# Side-chain swaps in an antibody against a Rhodospirillales histidine kinase

The target was a histidine kinase from Rhodospirillales, possibly a single domain of it.

Target sequence: MTRILLSSANPSGKRTEEILSEIRSDLLVRMVGYGQDPRREMRAILDNNVRILGLLTEAIRLAEENSRVLDQG

Starting antibody Fv, with its heavy (HC) and light (LC) chains each numbered sequentially: VH: EVQLVESGGGLVQPGRSLRLSCAASGFTFDDYFMNWVRQAPGKGLEWVSGITSKSDFISYADSVQGRFTISRDNGKNSLYLQMNSLRAEDTALYFCAKTEGFRHELGGMDVWGQGTMVTVSS VL: QSELTQPRSVSGSPGQSVTISCTGSSSNIGAGTNVHWYQQHPGKAPKLLISGNSNRPSGVPDRFSGSKSGNTASLTISGLQAEDEADYYCQSLDHRNVVHVFGTGTDVTVL

Co-folded model of the target and the binder:
């Protein structure tokens, strides 16, 4: 039984792409604040966050593909 | 001096393709996010596409998704826009624009080229 | 694609103040993403006028100021001058789709 994801056993859950999109949205808002911090270690965090945005976007695309297949069935 | 120079525009028929180029100089190109923005004659600005410093995140306006491909070659300080399946509504002056802020910052577009005109007409 | 709503035109006499509104939604301006403003004279490329809601880039006069509250950003031009006659656009990031969105544009006329 899933705790977070939508299933017949968890009808109040969310789709994978919905959860990942929410995380991506929060990350973007946080990055606004991080970009204003002059510390050197913030540069590395910002670099990582750009890469994380890309990885989340690919994961969202794949989850959307799965949802399209399952919705057709 | 910081410069962006677009090229590759022209007159084409609907359904055909064009490839736009933007040559960058006067700054460390691979430190900045880049954008394409277009403006139809007598109309407002419309963001088309953007690409991060290392091409690890790319986004498109809904109106061009699936038809246009943004890319960059950091070794040549160049930004590109491959435009396929062109439509009359793609007719516009196309600007190349640099995002301000060293990497990772979500700043405004602080340097713009003068644009290259794309006309899609029968 | 979403766009941010601006008044079509605004006018004022030299020395007066004008304010341009820019209204978006909870997925862009209302989400806490930054709003940027651009000035465009006829036949010219846009110029970044305000970044990060209220920051003036080097060379932008202090008569230009920006603010943001809720889903609405505002650009104020105080001490209006003839060279301020131009089109003005706001822009924000829509955080749901990670796309940039421009406003509809405002034509400022100096009487």
């Amino acid at each position: 039984m899933t705790r977070i994801l939508l299933s017949s056993a968890n009808p109040s859950g969310k789709r994978t792409e919905e959860i990942l999109s929410e995380i991506r949205s929060d990350l973007l808002v946080r990055m606004v604040g991080y970009g204003q911090d002059p510390r050197r270690e913030m540069r590395a965090i910002l670099d990582n966050n750009v890469r994380i945005l890309g990885l989340l976007t690919e994961a969202i695309r794949l989850a959307e593909e799965n949802s399209r297949v399952l919705d057709q069935g | 001096e910081v410069q962006l120079v677009e090229s590759g525009g022209g007159l084409v028929q609907p359904g055909r393709s064009l490839r736009l180029s933007c040559a960058a100089s006067g700054f460390t190109f691979d430190d900045y996010f880049m954008n394409w923005v277009r403006q139809a004659p007598g109309k407002g600005l419309e963001w088309v596409s953007g690409i991060t410093s290392k091409s690890d995140f790319i986004s498109y306006a809904d109106s061009v998704q699936g038809r246009f491909t943004i890319s960059r070659d950091n070794g040549k300080n160049s930004l590109y826009l491959q435009m396929n399946s062109l439509r009359a509504e793609d007719t516009a002056l196309y600007f190349c624009a640099k995002t301000e802020g060293f990497r990772h910052e979500l700043g405004g577009m602080d340097v713009w080229g003068q644009g290259t005109m794309v006309t899609v007409s029968s | 694609q979403s766009e941010l709503t601006q008044p079509r035109s605004v006018s004022g006499s030299p020395g007066q103040s004008v304010t341009i509104s820019c209204t978006g939604s909870s997925s862009n301006i209302g989400a806490g993403t930054n709003v940027h403003w651009y000035q465009q004279h006829p036949g010219k490329a846009p110029k970044l006028l305000i970044s990060g809601n209220s920051n003036r880039p080097s060379g932008v006069p202090d008569r230009f100021s920006g603010s943001k509250s809720g889903n609405t950003a505002s650009l104020t031009i105080s001490g209006l001058q003839a060279e301020d006659e131009a089109d003005y656009y706001c822009q924000s990031l829509d955080h749901r789709n990670v796309v940039h969105v421009f406003g509809t544009g405002t034509d400022v006329t100096v009487l």

All structures and binding effects described here were predicted by computation, and none was measured.

## 1. HC F57A + HC E105R

In the starting design, the first incumbent, HC F57 in CDR-H2 lay against target G54 and T57, while HC E105 in CDR-H3 had no stable partner. Swapping them for alanine and arginine was expected to weaken the complex greatly.

The variant could not be placed reliably on the target. Losing a ring that covered the helix surface at a glycine may have been costly, but the charge reversal could also have contributed.

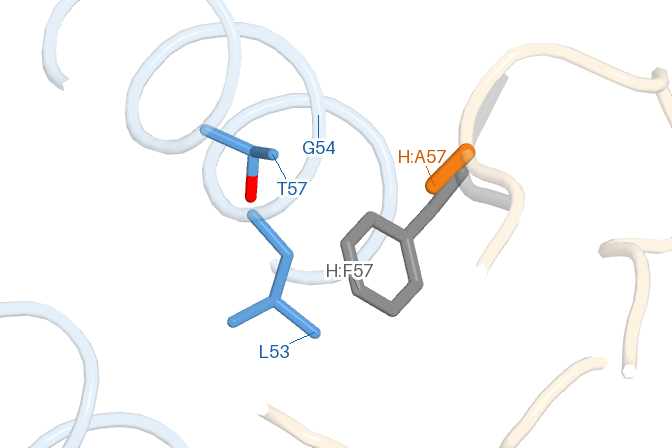
HC F57A overlaid on the earlier design's pose near target L53, G54 and T57, with the old side chain gray, the new one orange and target residues blue. The close-ups each come from a single predicted structure, whose polar contacts are dashed; a bond that most other predictions lack is treated as absent in the text.

## 2. HC D56A

HC D56 in CDR-H2 only grazed target V50, R51 and G54. The prediction was that alanine here weakened binding severely.

No dependable binding geometry emerged, and the starting design stayed. The aspartate may have mattered more than its light contacts suggested, through attraction to target R51 or by shaping its own loop.

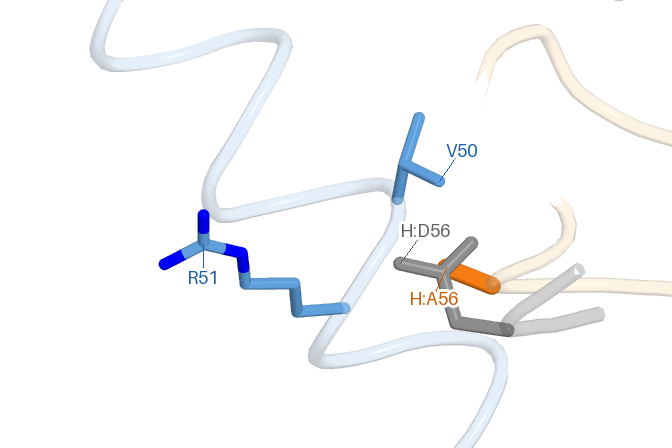
HC D56A beside target V50 and R51.

## 3. HC D56G

Glycine removed the same aspartate side chain from its place near target V50, R51 and G54. Predicted binding strength for this variant was far lower than for the incumbent.

Again the complex had no well-defined arrangement. Alanine and glycine differ in flexibility, but both lack the carboxylate, which made its loss a plausible common cause.

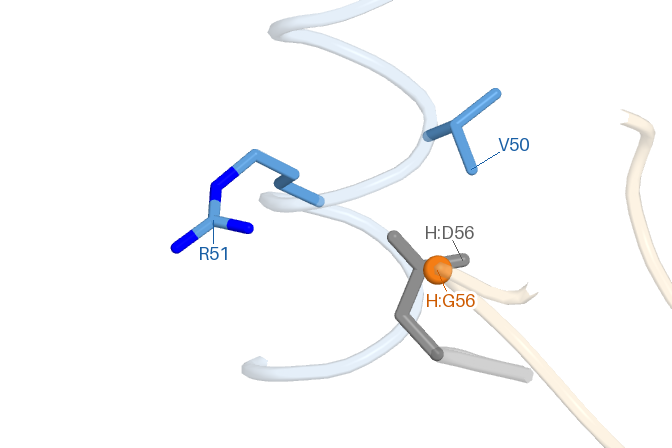
HC D56G with target V50 and R51.

## 4. LC T33L

LC T33 in CDR-L1 just reached target V32. Modelled affinity after the swap to leucine stood above that of the starting design, and this variant became the incumbent.

The leucine rested against target V29, and HC L106 gained a contact with target M31. A longer, nonpolar side chain probably suited this hydrophobic stretch of helix better than a short, polar one.

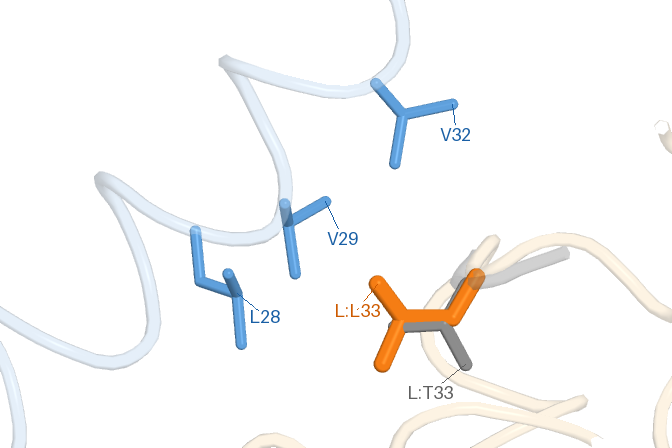
LC T33L among target L28, V29 and V32.

## 5. HC D56N

HC D56, still skimming target V50, R51 and G54, became asparagine, which has a similar shape but no charge. The swap was expected to weaken the complex and was not kept.

Asparagine made the same faint contacts. With all three neutral replacements faring worse, the likeliest explanation was that the negative charge helped near target R51.

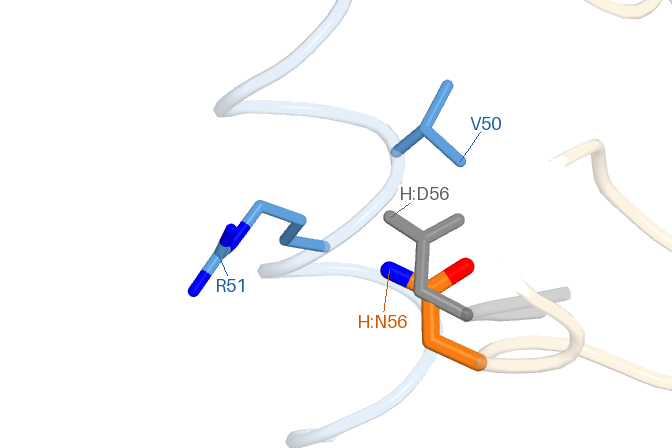
HC D56N next to target V50 and R51.

## 6. HC E105L

In the current incumbent, HC E105 formed a salt bridge with target R43 and leaned on target L46, but also sat close to the negatively charged target D47. Leucine was predicted to strengthen binding, and it was carried forward.

The new side chain only brushed target L28, M31 and L53, and HC L106 lost its contact with target M31. With so little new packing, the gain may have come from ending the repulsion and sparing the cost of burying a charge, even at the price of a salt bridge.

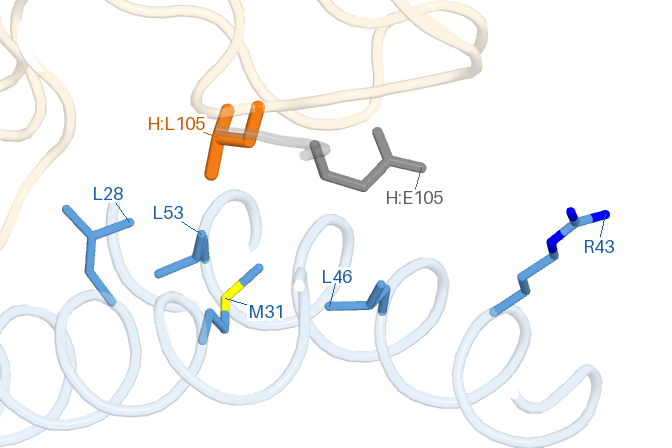
HC E105L with target L28, M31, R43, L46 and L53.

## 7. HC H104G

HC H104 in CDR-H3 had no lasting contact with the target. Computed binding strength for the glycine variant seemed about level with the incumbent, so histidine stayed.

Glycine found no partner either, suggesting that the ring contributed little in this setting.

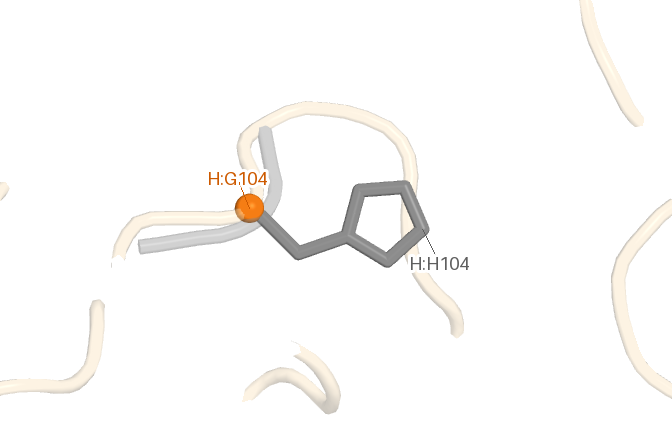
HC H104G, with no target residue near enough to be drawn.

## 8. LC H95T

LC H95 in CDR-L3 hydrogen-bonded to target S25 and lay against target S25, L28 and V29. Predicted affinity after the swap to threonine stood roughly level with that of the incumbent, which remained in place.

Threonine made a backbone hydrogen bond to target S25 and kept the packing on S25 and L28, though not V29. Elsewhere, HC H104 gained a hydrogen bond and packing with target Q36. The smaller residue apparently preserved what mattered, or the gains and losses cancelled.

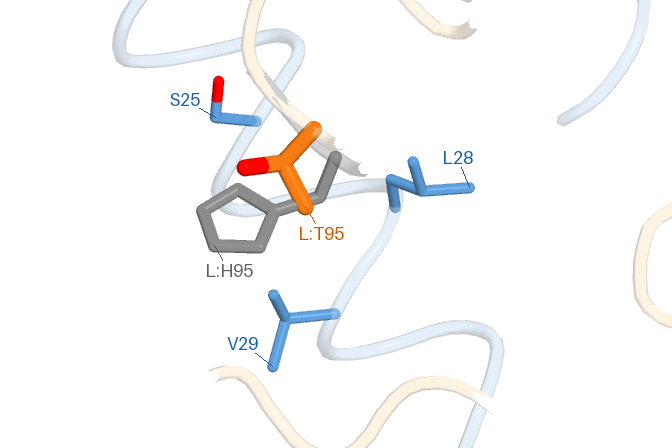
LC H95T beside target S25, L28 and V29.

## 9. HC L106F + LC L33R

HC L106 in CDR-H3 pressed on target V32, which LC L33 by now only grazed. Replacing them with phenylalanine and arginine was expected to weaken the complex, and both leucines stayed.

The phenylalanine spread over target L28, M31 and V32, and the arginine also reached L28. However, LC L93 lost target L28, and LC H95 lost target L28 and V29. The larger residues may have crowded CDR-L3 off this patch, though neither swap could be blamed alone.

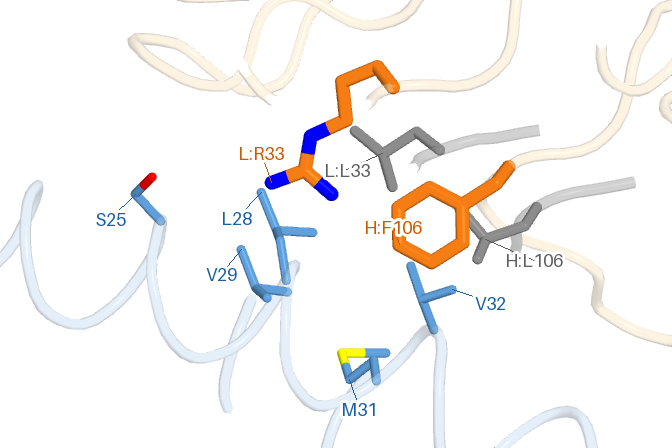
HC L106F + LC L33R around target S25, L28, V29, M31 and V32.

## 10. HC T52S + LC H95T

HC T52 in CDR-H2 sat against target V50, while LC H95 held its hydrogen bond to target S25 and its packing on S25, L28 and V29. The prediction was that the pair of swaps strengthened binding, and both entered the incumbent.

HC S52 barely reached target V50, and LC T95 behaved as in variant 8. HC K54 gained a salt bridge with target D47, and HC L106 regained target M31. Since LC H95T alone had changed little, the serine seemed to make the difference, by itself or in combination. Dropping a methyl group perhaps let CDR-H2 settle more favorably.

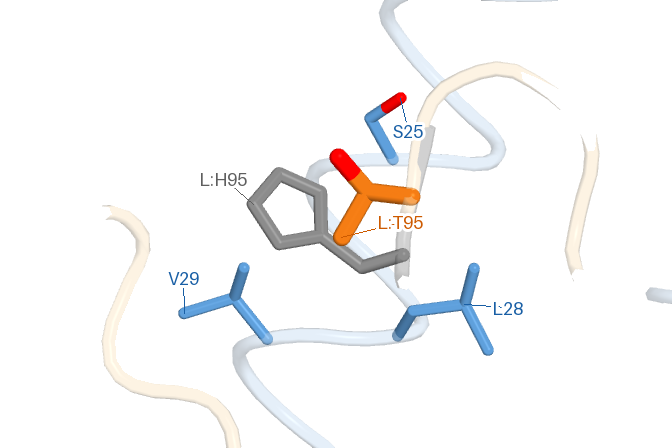
LC H95T, one of the two swaps, with target S25, L28 and V29.

## 11. HC F33Y + HC F57L

HC F33 in CDR-H1 contacted target V50, and HC F57 now covered target L53 and G54. Modelled binding strength with tyrosine and leucine in their places was about the same as for the incumbent, and neither was adopted.

HC Y33 made no consistent contact, but HC L57 covered target V50, L53 and G54. Leucine may have made up for the lost contact, which suggested that HC 57 did not strictly need an aromatic ring.

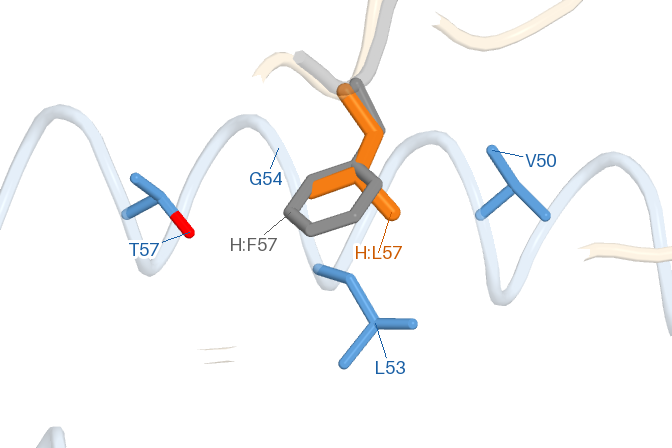
HC F57L against target V50, L53, G54 and T57.

## 12. HC K54H + LC N97R

HC K54 in CDR-H2 was salt-bridged to target D47, and LC N97 in CDR-L3 lightly touched target R24. Computed affinity after both swaps stood about level with that of the incumbent, which was retained.

The histidine lost the bridge, and the arginine merely skimmed target R24. That bridge seemed dispensable here, perhaps because HC R103 also paired with target D47.

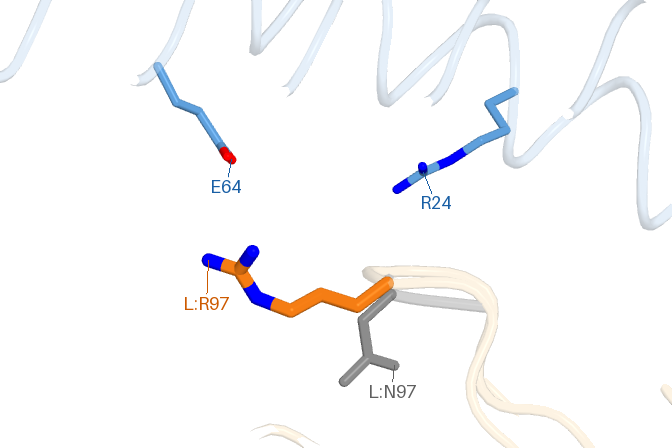
LC N97R near target R24 and E64.

## 13. HC R103K

HC R103 in CDR-H3 supplied the other salt bridge to target D47. Lysine was expected to leave the complex essentially unchanged, and arginine stayed.

The lysine kept the bridge and packed against target D47, while HC D56 lost its packing with target R51. Positive charge probably counted for more here than the group that carried it.

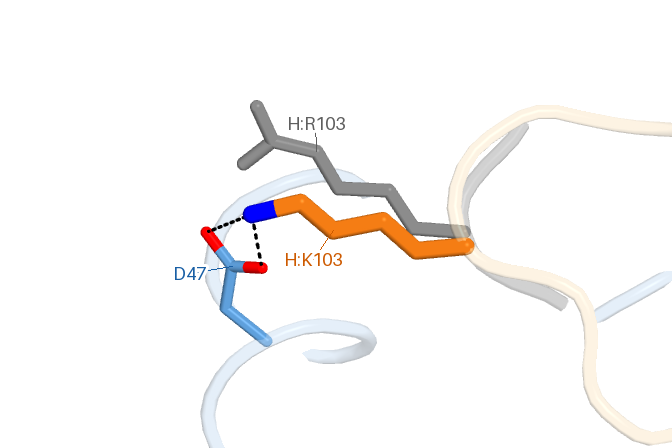
HC R103K facing target D47.

## 14. HC H104G + LC L93I

By this point HC H104 lay against target G35 and hydrogen-bonded to its backbone, while LC L93 in CDR-L3 rested on target L28. Together, glycine and isoleucine were predicted to strengthen binding, making this the new incumbent.

HC G104 only brushed target L46, as LC I93 did target L28. Nearby, however, HC L105 settled onto target L53 and LC L33 onto target L28, although HC F33 lost target V50. A more flexible loop and a reshaped side chain may have let those leucines seat better. HC H104G had been neutral on an earlier incumbent and LC L93I was never tried alone, so the credit could not be divided.

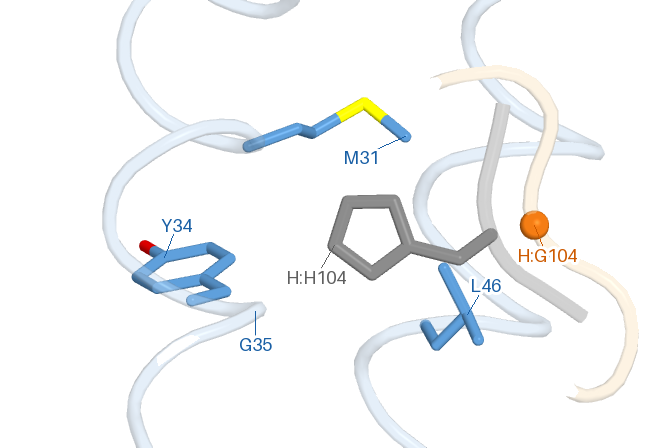
HC H104G with target M31, Y34, G35 and L46.

## 15. HC F57V + LC R96Y

HC F57 covered target L53 and G54, and LC R96 in CDR-L3 made a backbone hydrogen bond to target R24. Predicted binding strength for the valine and tyrosine variant was far lower than for the incumbent.

LC Y96 kept the backbone bond. HC V57 touched target V50 and L53 but left G54, and LC L33 lost target L28. Valine may have been too short to cover the glycine as phenylalanine and leucine had, but every swap at HC 57 came with a second change, so this remained an inference.

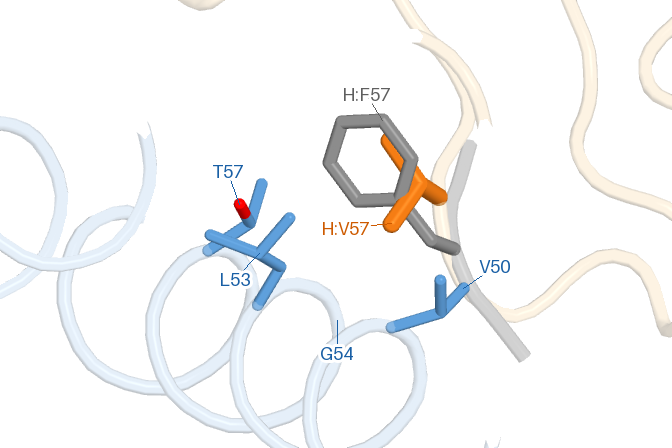
HC F57V beside target V50, L53, G54 and T57.

## 16. LC T95V + LC V98F

In CDR-L3, LC T95 hydrogen-bonded to target S25 and contacted S25 and L28, while LC V98 nestled against target R24 and L28. Modelled affinity after the two swaps stood far below that of the incumbent.

LC V95 still touched target S25, with a backbone hydrogen bond, but lost L28. LC F98 kept only target L28. LC L33 also lost that leucine, though HC L105 gained target V50. The missing hydroxyl, the bulky ring or both probably disturbed the light chain's fit.

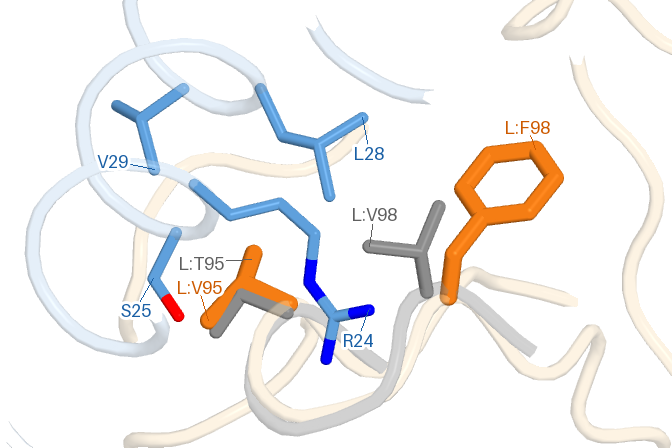
LC T95V + LC V98F with target R24, S25, L28 and V29.

## 17. HC S52Y + LC A31V

HC S52 just reached target V50, and LC A31 in CDR-L1 grazed target V29. Enlarging them to tyrosine and valine was expected to weaken the complex sharply.

Locally, contacts grew. The tyrosine hydrogen-bonded to target D47 and lay on V50, the valine met target V29, HC F57 gained target V50 and HC L106 gained target L28. Yet HC K54 lost its bridge to target D47, HC L105 left target L53 and LC L33 left target L28. The added bulk seemed to buy new contacts at the expense of a better overall fit.

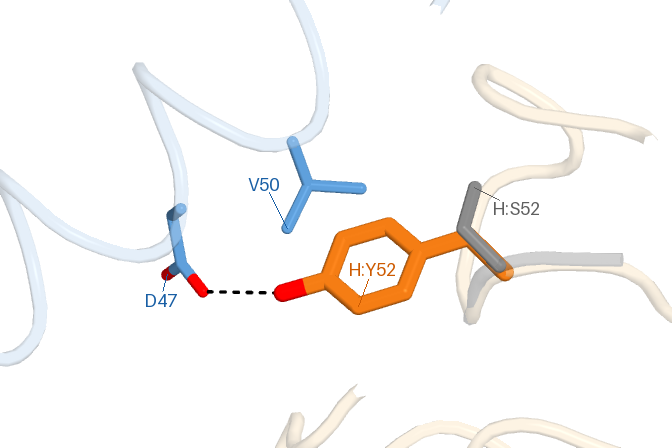
HC S52Y next to target D47 and V50.

## 18. HC S52Y + LC V98D

Tyrosine again replaced HC S52 at the edge of target V50, while aspartate replaced LC V98, which lay against target R24 and L28. The prediction was that binding weakened greatly, so the incumbent held.

The tyrosine repeated its contacts with target D47 and V50. LC D98 formed a salt bridge with target R24 but gave up L28, and HC D56 gained a bridge to target R51. Once more HC K54 lost target D47 and HC L105 lost target L53. Those repeated losses cast suspicion on the tyrosine, although putting a charge beside target L28 may also have hurt.

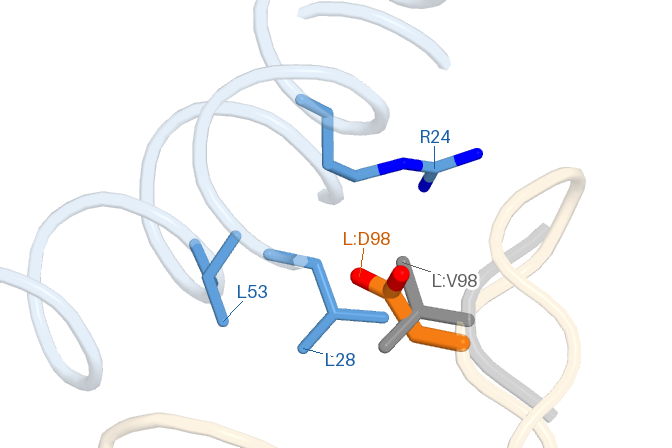
LC V98D near target R24, L28 and L53.

## The best design and what the target favored

Variant 14 was the best overall, with predicted binding far better than the starting design's. It carried HC T52S + HC H104G + HC E105L + LC T33L + LC L93I + LC H95T.

Final sequence: VH: EVQLVESGGGLVQPGRSLRLSCAASGFTFDDYFMNWVRQAPGKGLEWVSGISSKSDFISYADSVQGRFTISRDNGKNSLYLQMNSLRAEDTALYFCAKTEGFRGLLGGMDVWGQGTMVTVSS VL: QSELTQPRSVSGSPGQSVTISCTGSSSNIGAGLNVHWYQQHPGKAPKLLISGNSNRPSGVPDRFSGSKSGNTASLTISGLQAEDEADYYCQSIDTRNVVHVFGTGTDVTVL

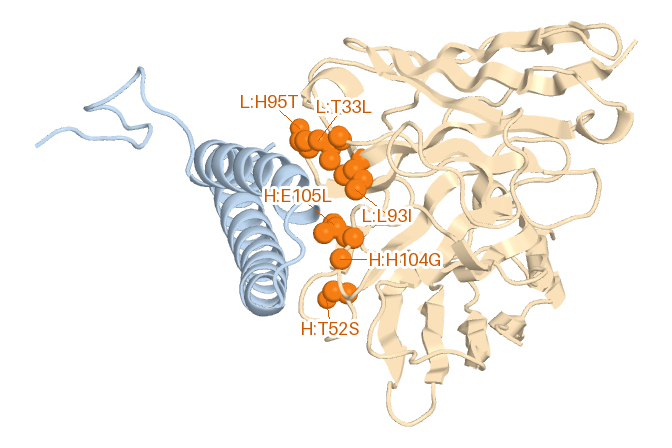
The whole final complex, with the target pale blue, the binder pale orange and the side chains that differ from the start as orange spheres.

The predictions favored medium-sized hydrophobic side chains against the target's helices: LC L33 and LC V98 on target L28, HC L106 on target M31 and V32, and HC L105 on target L53. HC 57 seemed to need enough reach to cover target G54, which phenylalanine and leucine both had. HC F102 rested on target R43 but was never varied.

Around that core, they favored matched polar partners. The clearest preference was for aspartate at HC 56, near target R51. Target D47 paired with HC K54, which appeared replaceable, and with HC 103, where arginine or lysine served. LC 95 accepted threonine or histidine for hydrogen bonding to target S25, and LC R96 held target R24 through a backbone bond.

Small residues at HC 52 and HC 104 accompanied the best predicted fit. The predictions argued against neutralizing HC D56 or keeping glutamate at HC 105 near target D47. On the less certain evidence of paired swaps, they also argued against shortening HC 57 to valine or alanine, putting tyrosine at HC 52, and crowding target L28 with bulky or charged side chains, even when doing so added contacts.